# Tuning a nanobody against an XRE family regulator

The target is a bacterial XRE family transcriptional regulator.

Target sequence: MSRELQNSPDILARAFGDVLRSVRKERGLSQEELGDESGYHRTYVSLLERGLKSPSLQTIFQLAHALNTPPSKLLADVEGVMREMTP

Starting nanobody, numbered sequentially along the chain: QVQLQESGGGLVQAGGSLRLSCAASGSTFSFLVMGWYRQAPGKEREQVAGILDSILAVYADSVKGRFTISRDNDTVYLQMNSLKPEDTAVYYCAAVRYDPGSPSGLKRYWGQGTQVTVSS

Co-folded model of the target and the binder:
Amino acid sequence: MSRELQNSPDILARAFGDVLRSVRKERGLSQEELGDESGYHRTYVSLLERGLKSPSLQTIFQLAHALNTPPSKLLADVEGVMREMTP
Amino acid sequence: QVQLQESGGGLVQAGGSLRLSCAASGSTFSFLVMGWYRQAPGKEREQVAGILDSILAVYADSVKGRFTISRDNDTVYLQMNSLKPEDTAVYYCAAVRYDPGSPSGLKRYWGQGTQVTVSS
């Protein structure tokens, strides 16, 4: 099987955004509530969920804390999405 | 419970075209990735194409330029052009959702498959 590493910034940012939105919704939080709990404005949360911004490591930890989930789990979920995008 | 229903398979002459469709139902959450796999006799199932967010598509090298994946909500399509006998296989729809209970955080669902046969 041909494996090309599909870790382009577009795909990775969208995968992170999709996972973030999924975890946020599973917790029953609005974008505004996640922003309030993580220290970010809801607009930034929206940009992240749409894959239009890439988060820093600090941002990933703050969001995971606000979601009451380990940052390692959040990133493992992102890796799972990336694997589904690697024919 | 999630169900995937493929349609559009059949017999076609080499050089011809087919369009596969797959509708997913039974999920309260959106699917993250949808895609198409195929399995020829005696071979392992392989990914043909995948689509994230209805925008970002990836393809196996063997089908690039000939196949196009697209998606509208929970329905995914595969337009197959310039078909070759080597494309003969059972084609399976796949859909992937967030699943917090699994080790990978994801669960993949499969359709029943639709036969595509490309004759010389």

However plausible they look, the structures and binding effects below are computed, not measured.

## L56I + L106I

The binder's L56, in CDR2, rests on target I11 and R14, while L106, in CDR3, covers target G80 and V81. Basically, swapping both for isoleucine pushes predicted binding upward, and this candidate becomes the baseline.

I56 adds target D10, I106 trades V81 for E84, and binder Y98 gains a hydrogen bond to target D77. Beta-branched side chains may fit these helix surfaces better, though either mutation could be responsible.

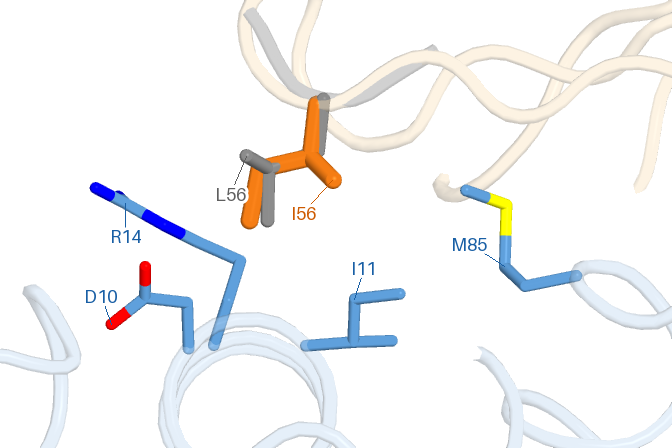
L56I, with the old side chain gray, the new one orange, and target D10, I11, R14 and M85 blue. The close-ups each come from a single predicted structure, whose polar contacts are dashed; the description keeps to bonds found in a majority of the models.

## V96N + I106Y

In CDR3, V96 touches target E84, and I106 touches G80 and E84. In the model, these mutations render the binder far less sticky.

N96 hardly reaches E84, and Y106 lies against target V19, D77 and V81 instead. Losing compact packing around E84 is a likely cost.

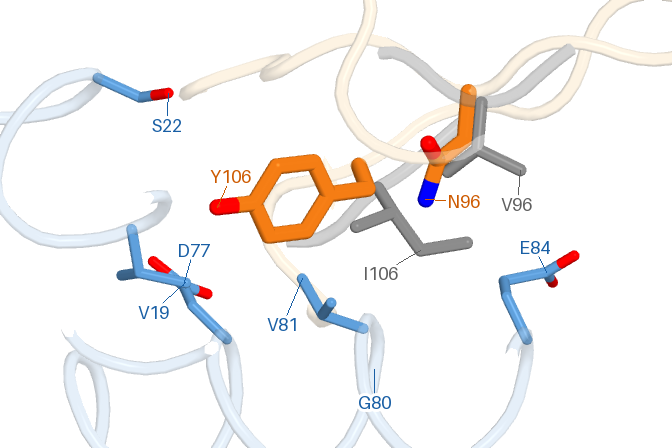
V96N + I106Y near target V19, D77, V81 and E84.

## V96A + S104Y + G105Y

Binder V96 leans on target E84, while S104 and G105 only skim the helix around target D77. This variant's predicted grip is weaker than the baseline's.

A96 still meets E84, but neither tyrosine finds real packing, and binder Y98 loses its hydrogen bond to D77. The rings may disturb the loop without offering anything back.

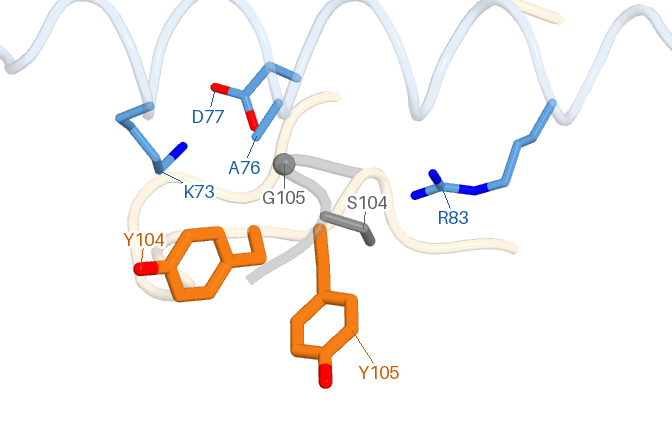
S104Y + G105Y beside target K73, A76, D77 and R83.

## L52M + S102D + G105S

CDR2's L52 sits against target R14, A15 and M85. In CDR3, S102 makes a backbone hydrogen bond to target K73, and G105 grazes K73 and D77. The trio pushes computed binding upward and becomes the baseline.

M52 extends to target I11. D102 largely lets go of K73, but binder G101 and S105 now hydrogen-bond to it, and S105 adds a backbone bond to D77. Both methionine's reach and better loop anchoring could contribute.

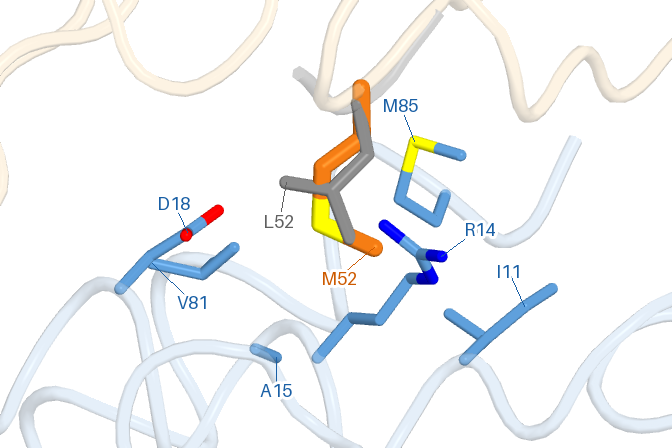
L52M among target I11, R14, A15 and M85.

## V58I + Y59L + Y98Q

In CDR2, V58 contacts target M85 and P87, and Y59 brushes P87. CDR3's Y98 lies across target S22, V23 and E26. These mutations leave the modelled binder far less sticky.

I58 adds target T86, and L59 stays peripheral. Q98 hydrogen-bonds to S22 and touches target D77 but leaves V23 and E26, while two bonds to target K73 disappear. A flexible amide is probably a poor substitute for the ring.

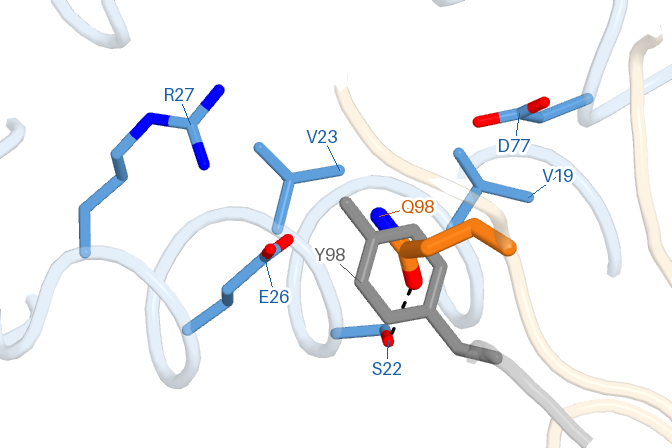
Y98Q with target S22, V23, E26 and D77.

## Y98L + P100Q + G101N

Binder Y98 covers target S22, V23 and E26, P100 rests on E26, and G101 has a backbone bond to target K73. Here the predicted hold is weaker than in the baseline.

L98 exchanges E26 for target D77, and Q100 hydrogen-bonds to E26. N101 makes no lasting contact and binder S105 also releases K73, losses that may outweigh the new bond.

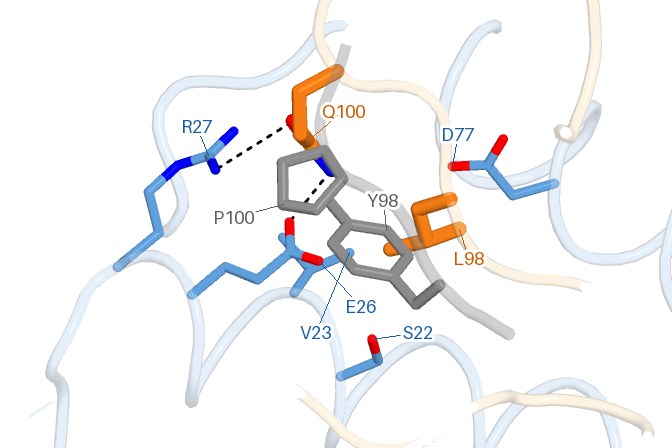
Y98L + P100Q facing target S22, V23, E26 and D77.

## Y98F + S104A + S105R

Binder Y98 spans target S22, V23 and E26, S104 skims target D77, and S105 bonds to K73 and D77. Basically, this combination moves predicted binding almost nowhere, so the baseline stays.

F98 contacts target V19, S22, V23 and D77, suggesting the hydroxyl is dispensable. A104 has no stable partner. R105 forms a salt bridge with D77 but sits against the positive K73, so the effects may cancel.

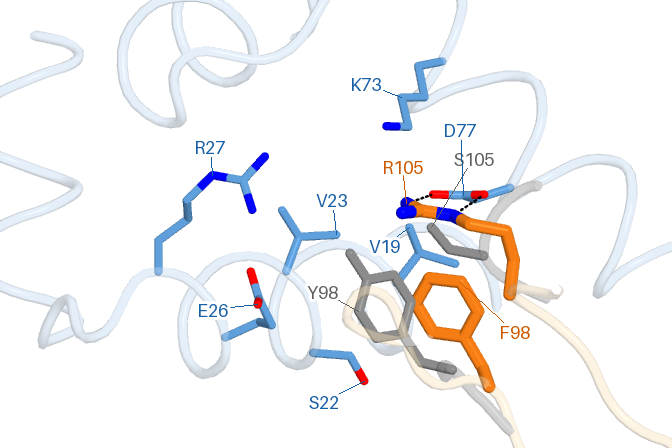
Y98F + S105R with target V19, S22, V23, K73 and D77.

## M52F + V58K + S105N

Binder M52 nestles among target I11, R14, A15 and M85, V58 meets target M85 and P87, and S105 holds target K73 and D77. The mutations render the binder much less sticky in the prediction.

The pose shifts. F52 trades I11 and A15 for target D18, K58 leaves M85 and bonds to target T86's backbone, and N105 bonds only to D77. A rigid ring and a charge may both fit poorly around the greasy M85.

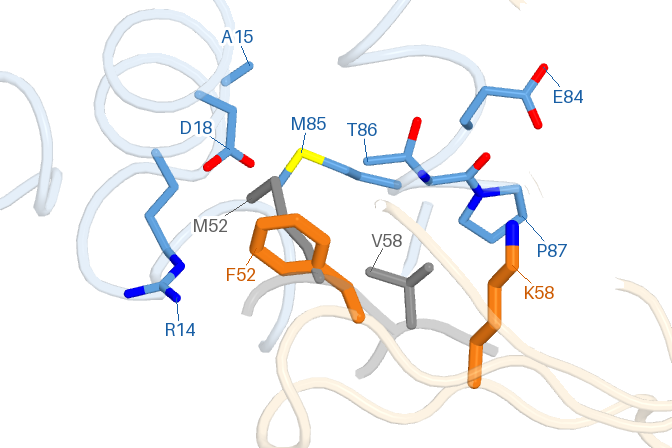
M52F + V58K around target R14, D18, M85, T86 and P87.

## I55D + D102G + I106Y

Binder I55 and D102 only graze target R14 and K73, respectively, whereas I106 sits on target D77, G80 and V81. This variant's computed binding is far weaker than the baseline's.

D55 and G102 offer little contact, and Y106 keeps only G80. Both candidates carrying Y106 fare badly, hinting that tyrosine is too bulky here, though neither isolates it.

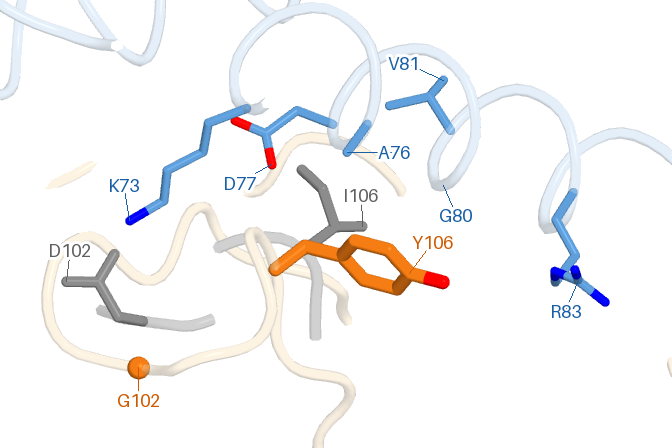
D102G + I106Y near target K73, D77, G80 and V81.

## D102Q + I106L + R108V

In CDR3, D102 brushes target K73, I106 covers target D77, G80 and V81, and R108 forms a salt bridge with target E84. Together the mutations push predicted binding sharply downward.

Q102 finds no partner, L106 drops V81, and V108 scarcely reaches E84. The missing salt bridge is the obvious suspect, although hydrogen bonds to K73 go too.

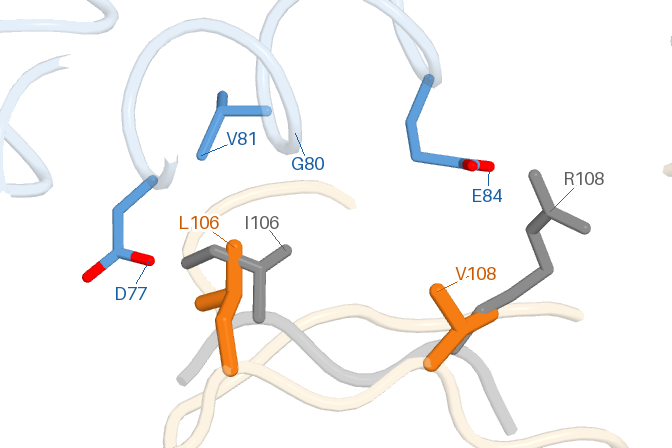
I106L + R108V against target D77, G80, V81 and E84.

## F29D + D53R + P103S

CDR1's F29 has no consistent contact. CDR2's D53 pairs with target R14 but sits near the negative D18, and CDR3's P103 skims target K73. In the model, this set renders the binder stickier, making it the baseline.

D29 forms a salt bridge with target K25, and R53 forms one with D18 despite target R21 nearby. Binder S54 settles against R14, while S103 remains marginal. Better charge matching along this helix is the likely gain.

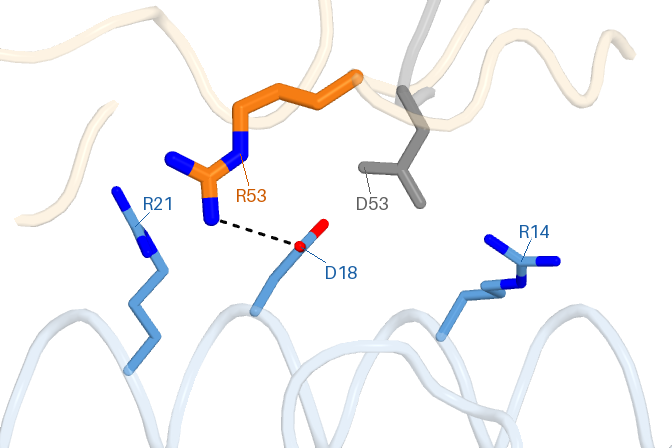
D53R with target R14, D18 and R21.

## S103A + S105W

Binder S103 is only just in reach of target K73, to which S105 hydrogen-bonds. In this variant, the expected hold is far weaker than in the baseline.

A103 changes little, while W105 gives up the bond and leans on target A76. An indole may be too large for this loop, but the contacts alone hardly explain so big a drop.

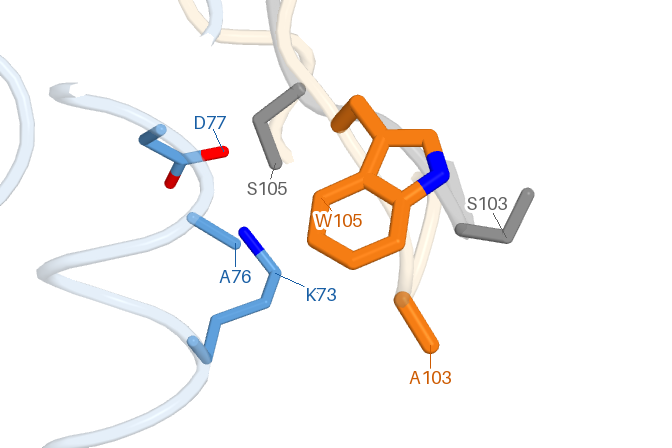
S103A + S105W beside target K73, A76 and D77.

## R53D + S103P + S105G

These mutations restore three starting residues. Binder R53 pairs with target D18, S103 grazes target K73, and S105 bonds to it. Basically, reverting pushes predicted binding downward.

D53 regains target R14 but again faces D18's like charge. P103 and G105 make little contact, and binder D29 loses target K25. That fits a role for both charge matching and the serine anchor.

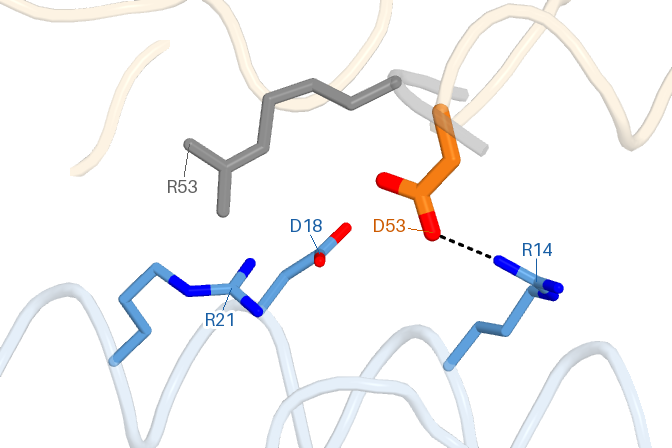
R53D among target R14, D18 and R21.

## S54G + A57L + V58F

In CDR2, S54 rests on target R14, A57 brushes target M85, and V58 contacts M85 and P87. This combination makes the modelled binder far less sticky.

G54 mostly loses R14, and although L57 reaches M85, F58 retains only P87. Binder V33 also leaves M85, and framework Y37 loses its hydrogen bond to target E84. The added bulk may pry this patch apart.

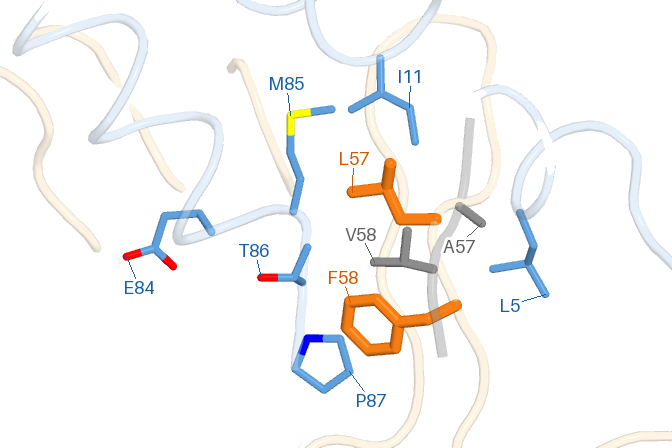
A57L + V58F near target E84, M85, T86 and P87.

## Y59L + Y98L

Binder Y59 skims target P87, and Y98 lies over target S22, V23 and E26. With two leucines, predicted binding is weaker than in the baseline.

L59 remains marginal. L98 keeps all three partners and adds target D77, but binder P100, S105 and I106 lose contact with target E26, K73 and V81, respectively. The ring at 98 may help position the rest of CDR3.

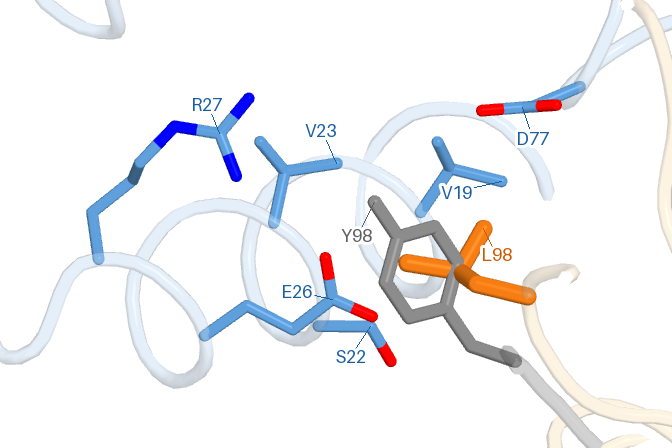
Y98L facing target S22, V23, E26 and D77.

## I106R + R108N

Binder I106 presses on target D77, G80 and V81, and R108 pairs with target E84. These mutations drive computed binding steeply downward.

R106 only grazes target A76 and R83, and N108 replaces the salt bridge with a hydrogen bond. Giving up both hydrophobic packing and a charge pair probably explains the fall.

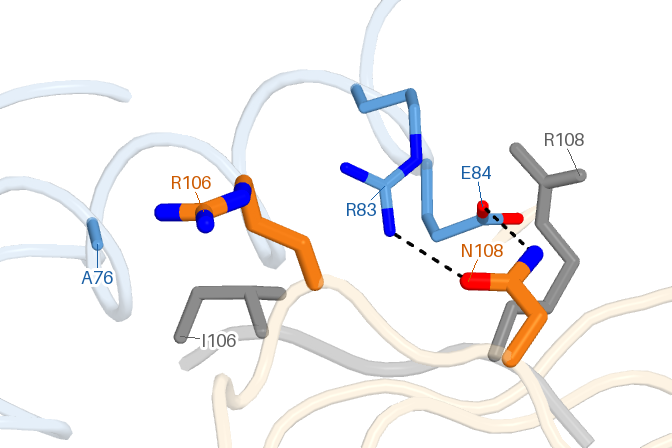
I106R + R108N near target A76, R83 and E84, with the old binder laid onto the new pose.

## The resulting design

The best design is the baseline set by F29D + D53R + P103S, and it is predicted to bind far better than the start. In full, it carries F29D + L52M + D53R + L56I + S102D + P103S + G105S + L106I.

Final sequence: QVQLQESGGGLVQAGGSLRLSCAASGSTDSFLVMGWYRQAPGKEREQVAGIMRSIIAVYADSVKGRFTISRDNDTVYLQMNSLKPEDTAVYYCAAVRYDPGDSSSIKRYWGQGTQVTVSS

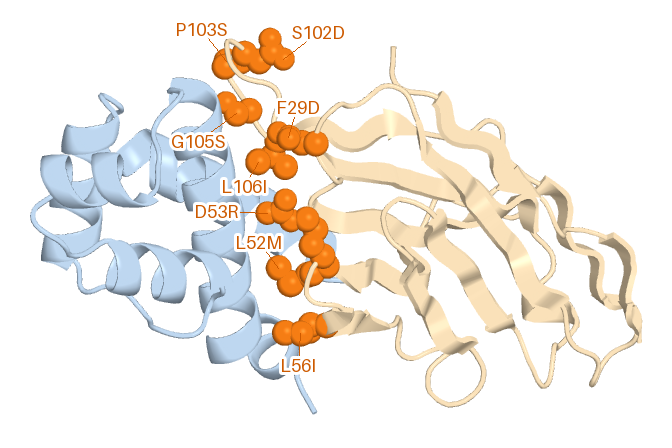
The final complex, with the target pale blue, the binder pale orange and side chains that differ from the start as orange spheres.

## What this target wants

Since the mutations come in groups, individual preferences are inferences. Along the target's D10 to E26 helix, the predictions favor aliphatic packing from binder M52 and I56, an acid at 29 for target K25, and a base at 53 for target D18. They also favor an aromatic ring at binder 98, over target S22 and V23.

From target K73 to P87, they favor a small hydrogen-bonding serine at binder 105 and compact hydrophobic residues at 58, 96 and 106. Target E84 is a hub, held by binder R108's salt bridge and hydrogen bonds from framework Y37 and Q47.

The predictions argue against aromatic bulk at binder 52, 58, 105 or 106, a positive charge at 58 or 106, and losing either the ring at 98 or the arginine at 108.